Substitutions in a minibinder against a Streptomyces Knr4/Smi1-like protein

The surface covered on this Knr4/Smi1-like domain-containing protein from Streptomyces was made largely of loops, flanked by strands and helices. It mixed acidic side chains with tyrosines, a leucine and exposed backbone. A 69-residue minibinder lay across it, mainly using its second and third helices.

Target: MYKELITRYAGGVDIAFSAPVTEGALSEAAKALGHPVPHDLASVLRESDGIVGEYGYHLVSPLETIVQRNLELRSSYSELYMAFDQLLFFSDITGNGDLFGTVLVPGQFHQVFFWDHESDSRRWAAPSIAEFMERWLTGVIEEQLDC

Starting binder: SEDVRRLIEEAREALEEAERFDSPEAMLVVLSLRKFLRWAERHRDHLDKVAPFVERISRTLRERVRALR

Computed backbone of the complex, before any changes:
Amino acid sequence: MYKELITRYAGGVDIAFSAPVTEGALSEAAKALGHPVPHDLASVLRESDGIVGEYGYHLVSPLETIVQRNLELRSSYSELYMAFDQLLFFSDITGNGDLFGTVLVPGQFHQVFFWDHESDSRRWAAPSIAEFMERWLTGVIEEQLDC
Amino acid sequence: SEDVRRLIEEAREALEEAERFDSPEAMLVVLSLRKFLRWAERHRDHLDKVAPFVERISRTLRERVRALR
Repeated sequence: MYKELITRYAGGVDIAFSAPVTEGALSEAAKALGHPVPHDLASVLRESDGIVGEYGYHLVSPLETIVQRNLELRSSYSELYMAFDQLLFFSDITGNGDLFGTVLVPGQFHQVFFWDHESDSRRWAAPSIAEFMERWLTGVIEEQLDC
Repeated sequence: SEDVRRLIEEAREALEEAERFDSPEAMLVVLSLRKFLRWAERHRDHLDKVAPFVERISRTLRERVRALR
């Protein structure tokens, strides 16, 4: 389902898929993160463990990368940034240090936010991961965020 | 530290190179490098605490400059 959506919007160019994550990997990730992997993100990862776009950056990062990067951000950066406890970053597709993530607030787990690493701004980007991917691949989100 | 200082200097060199190109991708890379370098200057006293982040962005942007060639 997600692969078909992405292939349609990308025209098959500059997008690469990987083998799906296992349920065991999702369970271990949830244990490490201290919360479940959000349902929609898990659904994408069950189709492909990461989705590679331009220059090898990830429209959706591999699960292991998602875990490692979020734990790093949550544990080490309090002198520079507000807390990251309510975000789970899953994409570095801009290729400049900015990230997209889901919101870890009950009822809002589907919402996608853009994190600007320079200003620490947290701006709404899309109502779902599926919509985020469409907006990125069709150029809408880049114009919206000046990425 | 010397590693962080080196990564910042490499990004400055990449910016100078990227500024020589005249394409839409080059323009985006230049803006991203300027953004990174402003951020690095603002946080210069704390960069060692976030060295993995500095390394990842510096590497990412230098690779994008290399791709302009």

All structures and binding outcomes here came from computation, and none was measured. Each mutant was made from the incumbent, the best design so far, and compared with it. Substitutions always refer to the binder.

E25V/R56H/R64K was predicted to weaken binding greatly, and the model could not place the mutant reliably. In the starting binder, E25 lay against target Y55, R56 formed a salt bridge with target E72, and R64 hydrogen-bonded to the backbone of target T94 and G95. Histidine is shorter than arginine and mostly neutral, so it may have failed to hold E72.

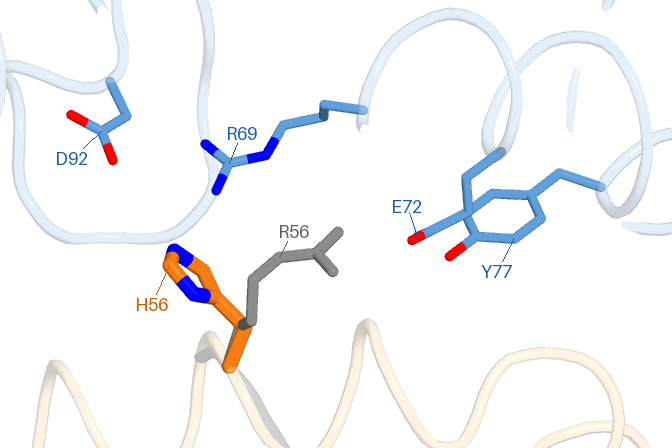
R56H near target R69 and E72, overlaid on the incumbent's pose, with the old side chain gray, the new one orange and target residues blue. Here and below, any dashes link polar atoms that lie close in one sampled model; some don't hold up in repeat predictions, and the text doesn't count them.

E25W/R56K/I57H was computed to be strongly unfavorable, again without a dependable structure. Lysine kept the charge at 56, but a polar ring replaced the isoleucine resting on target G97, and a bulky tryptophan replaced the glutamate beside target Y55. Their effects could not be separated.

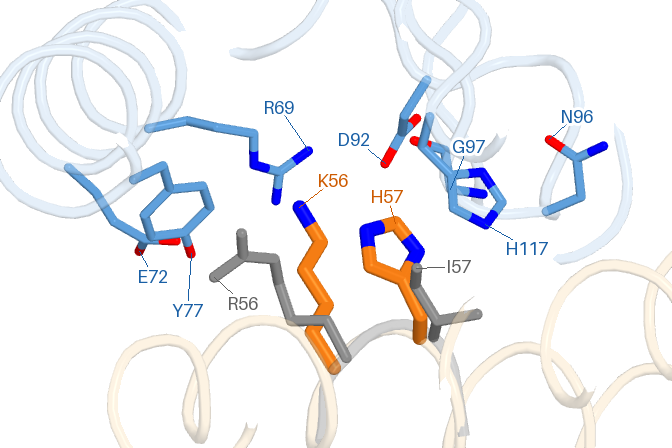
I57H and R56K on the incumbent's pose, near target E72 and G97.

By the model, E25N/L61F/R64E was far less likely to bind, and its position stayed uncertain. Binder L61 had packed against target N96, where phenylalanine might be too large. Glutamate at 64 could not donate hydrogen bonds to the target backbone as arginine had.

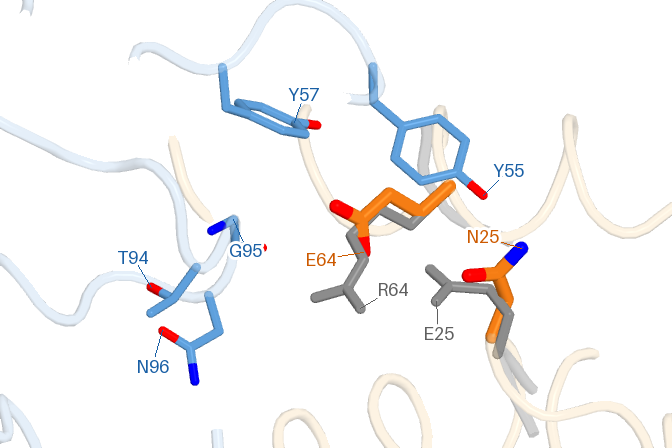
R64E and E25N on the incumbent's pose, near target Y55, T94 and G95.

E25P/R38E was predicted to weaken binding sharply and gave no trustworthy complex. Binder R38 had paired with target E118, so reversing its charge probably introduced repulsion. Proline could also have distorted the second helix.

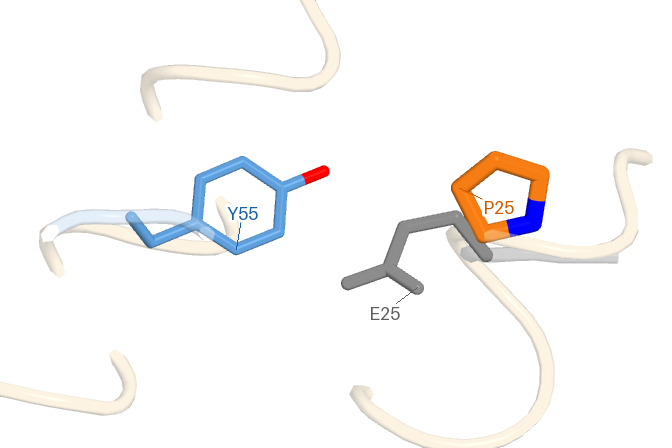
E25P on the incumbent's pose, beside target Y55.

R42M/R64S came out as highly unfavorable in the computation, with no settled placement. Binder R42 had held target E118 by side chain and backbone, which methionine cannot reproduce. Serine at 64 was probably too short to reach target T94 and G95.

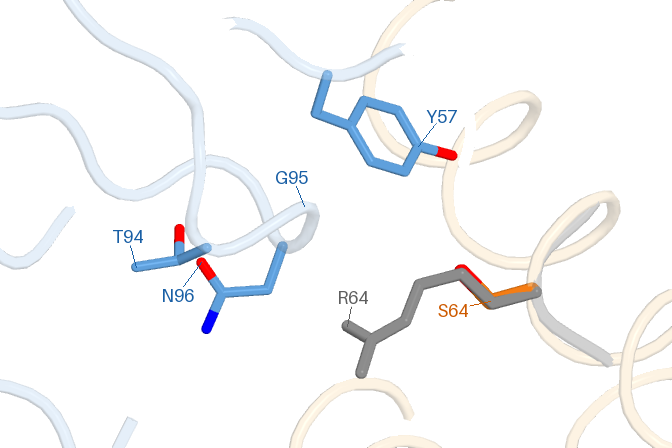
R64S on the incumbent's pose, near target Y57, T94 and G95.

H46F/K49L was much less likely to bind, by the model, which found no reliable arrangement. Binder H46, in the loop between the helices, had hydrogen-bonded to target E79, and K49 had formed a salt bridge with it. Hydrophobic replacements would leave that carboxylate without its partners.

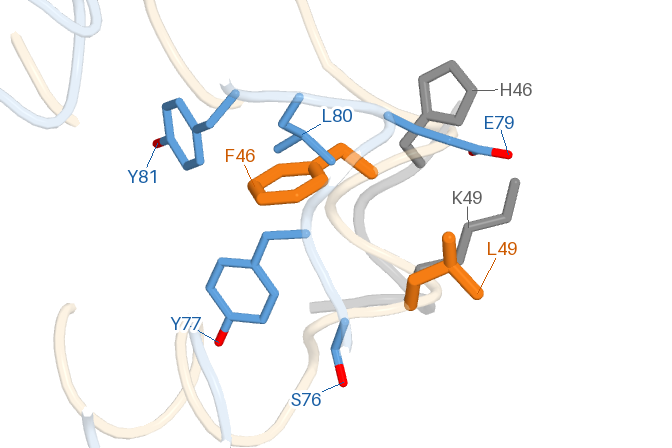
K49L and H46F on the incumbent's pose, near target E79 and L80.

E25R/L28K/E63R was predicted to strengthen binding greatly and became the incumbent. R25 hydrogen-bonded to target Y55, where glutamate had only packed. K28, replacing a leucine with no lasting contact, formed a salt bridge with target E142 and a hydrogen bond to the backbone of target C147. R63 bonded to the Y55 backbone, whereas E63 had only grazed target Y57. Added positive charge plausibly suited this acidic surface, though no substitution was tested alone.

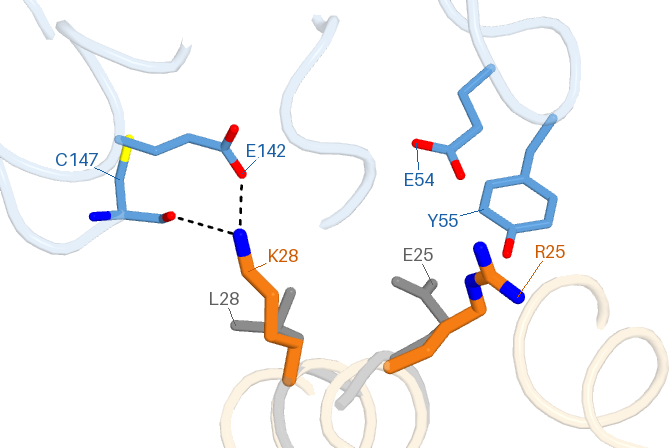
E25R and L28K with target E54, Y55, E142 and C147.

R25A/H46V/R63I was computed to be roughly neutral and was not kept. A25 and I63 only brushed target Y55, V46 kept contact with target L80 but left E79, and binder K28 lost its bond to target C147. These hydrogen bonds therefore looked dispensable, hinting that the salt bridge from K28 mattered more to the earlier gain.

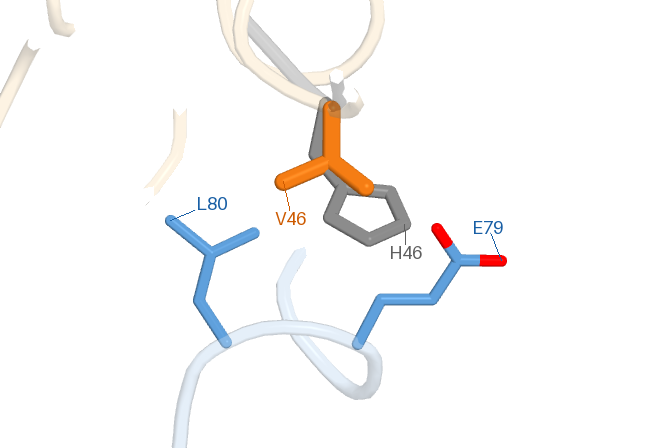
H46V with target E79 and L80.

R38N/F53V/R56I was predicted to weaken binding severely, leaving the complex ill-defined. It removed the charges that had paired with target E118 and E72. It also shrank binder F53, whose ring had sat against target Y77, W115 and H117, a patch that valine would probably fill poorly.

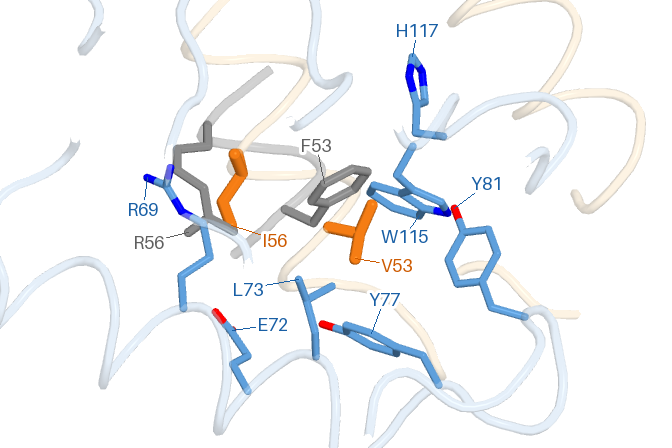
F53V and R56I with target E72, Y77, W115 and H117.

The model judged K28L/K35D far less likely to bind and could not locate it with confidence. Restoring leucine at 28 gave up the partner for target E142. Binder K35 had bridged target D98 and D116, so aspartate there would probably be repelled.

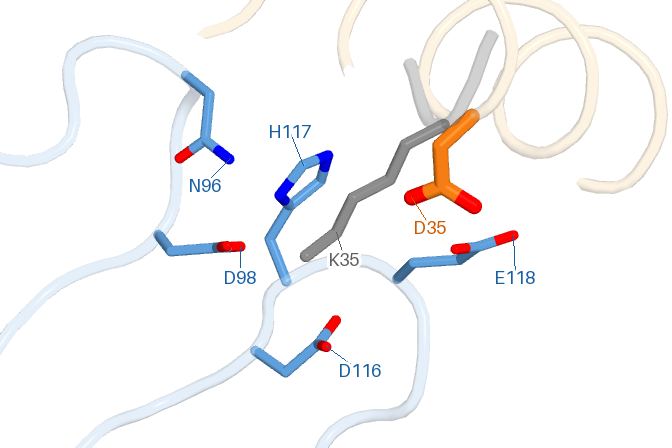
K35D on the incumbent's pose, near target D98, D116 and E118.

R25G/R38N was computed to be unfavorable. Neither new residue kept a steady contact, so the hydrogen bond to target Y55 and the salt bridge from 38 to target E118 disappeared. Since alanine had been tolerated at 25, the lost salt bridge was the likelier cause, although glycine may also have loosened the helix.

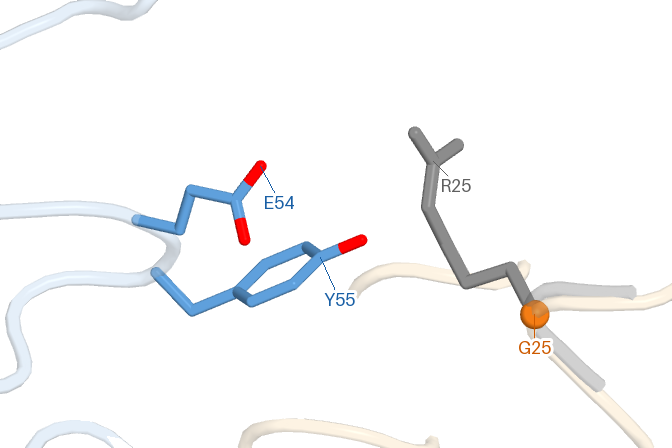
R25G with target E54 and Y55.

K35N/K49D/T60I was predicted to weaken binding drastically, and no credible structure emerged. It removed the charge facing target D98 and D116 and put an acid beside target E79. Isoleucine also added bulk where binder T60 had fitted against target Y57 and G95.

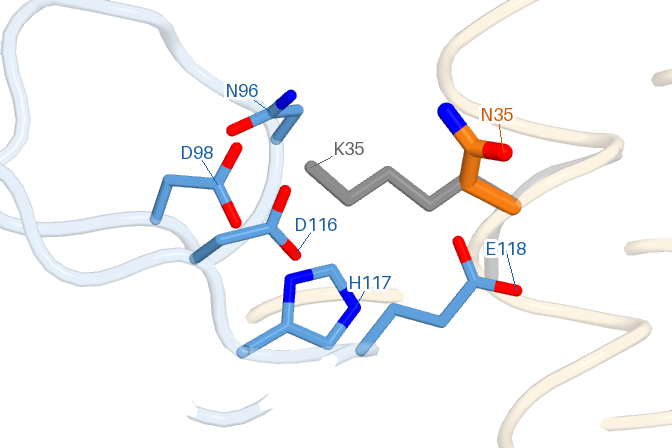
K35N on the incumbent's pose, near target D98 and D116.

F53V/I57T was, by the model, much less likely to bind. V53 still touched target Y77 but lost W115 and H117, while T57 shifted from target G97 and H117 to N96. Farther away, binder W39 and H43 lost their packing on target L80. The larger hydrophobic pair apparently helped seat both helices.

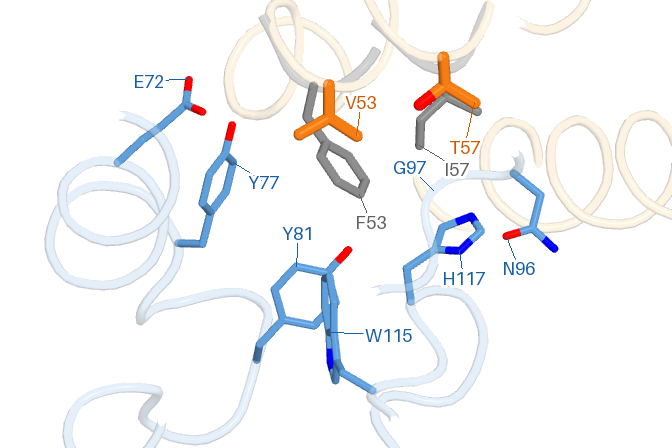
F53V and I57T with target Y77, N96, G97, W115 and H117.

K35G/R63L/R64Q was computed to be very unfavorable, with no dependable placement. Isoleucine had been tolerated at 63, so suspicion fell more on the other changes. Glycine removed the lysine bridging target D98 and D116, and glutamine shortened the side chain that had reached target Y57 and G95.

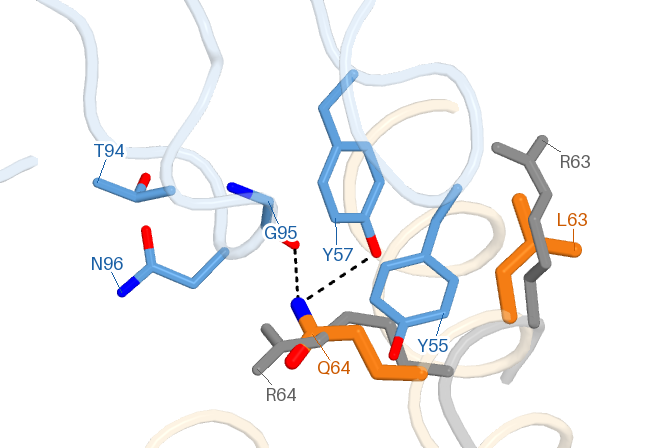
R64Q and R63L with target Y55, Y57 and G95.

K35R/R56E was predicted to weaken binding greatly, and the binding mode was unresolved. Glutamate at 56 might have relieved repulsion from target R69, but it would face target E72 in place of a salt bridge. Arginine kept the charge at 35, though whether its larger head fitted remained unknown.

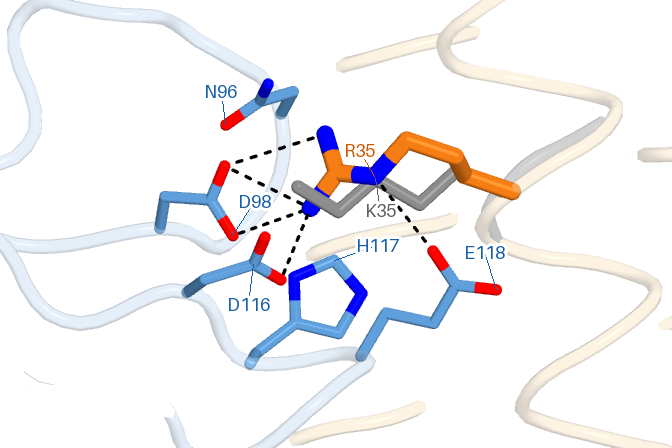
K35R with target D98, D116 and H117.

F36Q/F53Y/R64L made the binder far less likely to bind, by the model, and yielded no reliable complex. Binder F36 had only skimmed target H117 but may have supported the fold. Tyrosine added a hydroxyl to the ring packed among target aromatics, and leucine could not replace the bond from R64 to target G95.

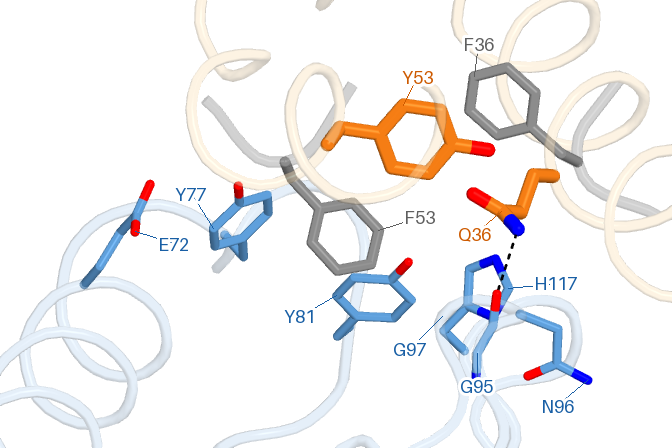
F53Y and F36Q with target Y77, G97 and H117.

F36M/P52H/R56A was computed to be strongly unfavorable. A56 lost the salt bridge to target E72, M36 made no steady contact, and H52 merely grazed target R69 and E72. Binder W39 and V50 also came away from target L80, suggesting that the disturbance spread across the interface.

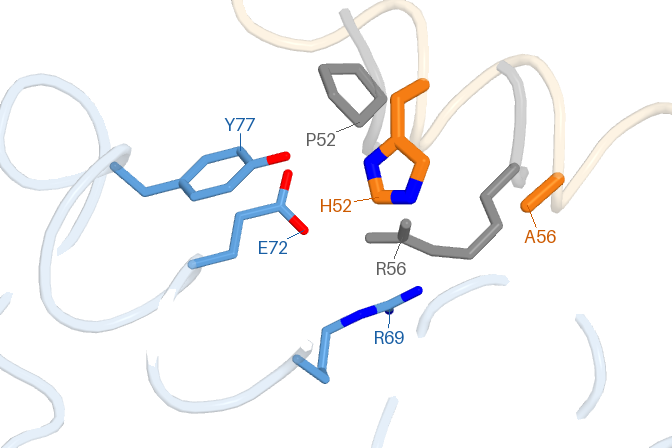
R56A and P52H with target R69, E72 and Y77.

R38K/R42N was predicted to weaken binding. K38 preserved the salt bridge to target E118, whereas N42 hardly reached that residue, losing the salt bridge and backbone hydrogen bond made by arginine. The contacts thus pointed to position 42 as the probable cause.

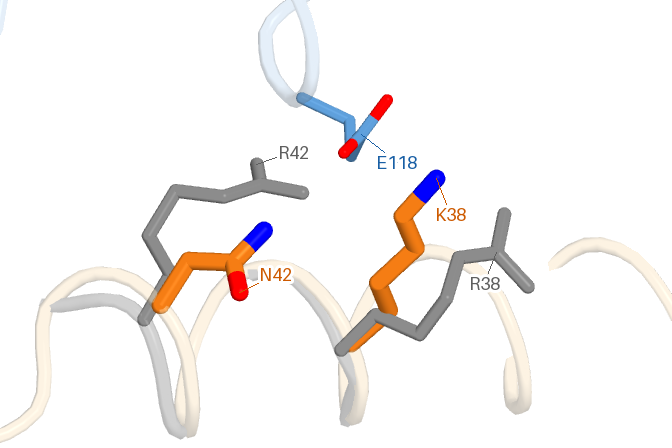
R38K and R42N with target E118.

T60S/R63Y was computed to be favorable and became the incumbent. S60 kept threonine's backbone hydrogen bond to target Y57 and added bonds to Y57 and the backbone of target G95. Y63 traded arginine's backbone bond to target Y55 for packing against it, and binder R64 switched its bond from target G95 to T94. A smaller side chain at 60 and a ring at 63 may have let the helix settle more closely.

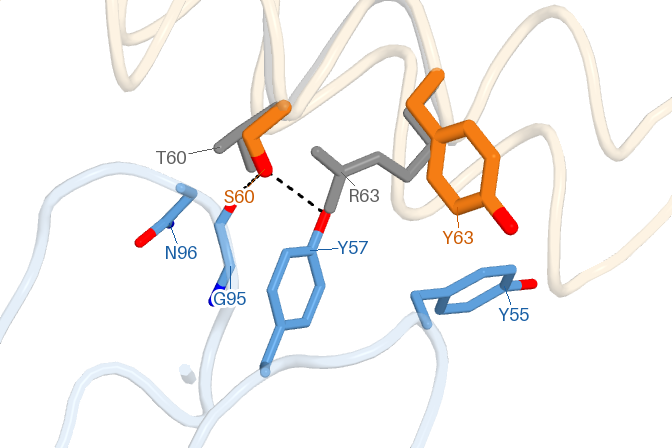
T60S and R63Y with target Y55, Y57, G95 and N96.

That mutant was the best design overall, carrying E25R/L28K/T60S/E63Y relative to the start. It was predicted to bind far more strongly than the starting binder, with a confidently modelled interface in which R25 also formed a salt bridge with target E54.

Final binder: SEDVRRLIEEAREALEEAERFDSPRAMKVVLSLRKFLRWAERHRDHLDKVAPFVERISRSLRYRVRALR

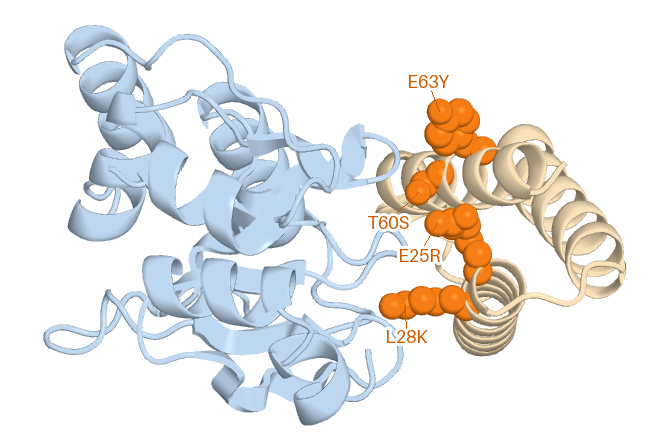
The final complex, with the target pale blue, the binder pale orange and side chains that differ from the start as orange spheres.

The predictions favored long, positively charged side chains facing the target's acids: binder K28 at E142, K35 at D98 and D116, R38 and R42 at E118, K49 at E79, and R56 at E72. They also favored a large hydrophobic center, with binder F53 against target Y77, W115 and H117, and I57 over target G97. Binder W39, H43 and V50 covered target L80 but were never varied. Along the target's Y55, Y57 and T94 to N96, the preferred combination was a small hydroxyl at binder position 60, an aromatic at 63 and arginine at 64. Positions 25, 46 and 63 appeared the most forgiving.

The predictions argued against neutralizing or reversing the salt-bridging residues, shrinking 53 and 57, or replacing R64. Because every mutant combined substitutions, these preferences remained inferences about individual positions.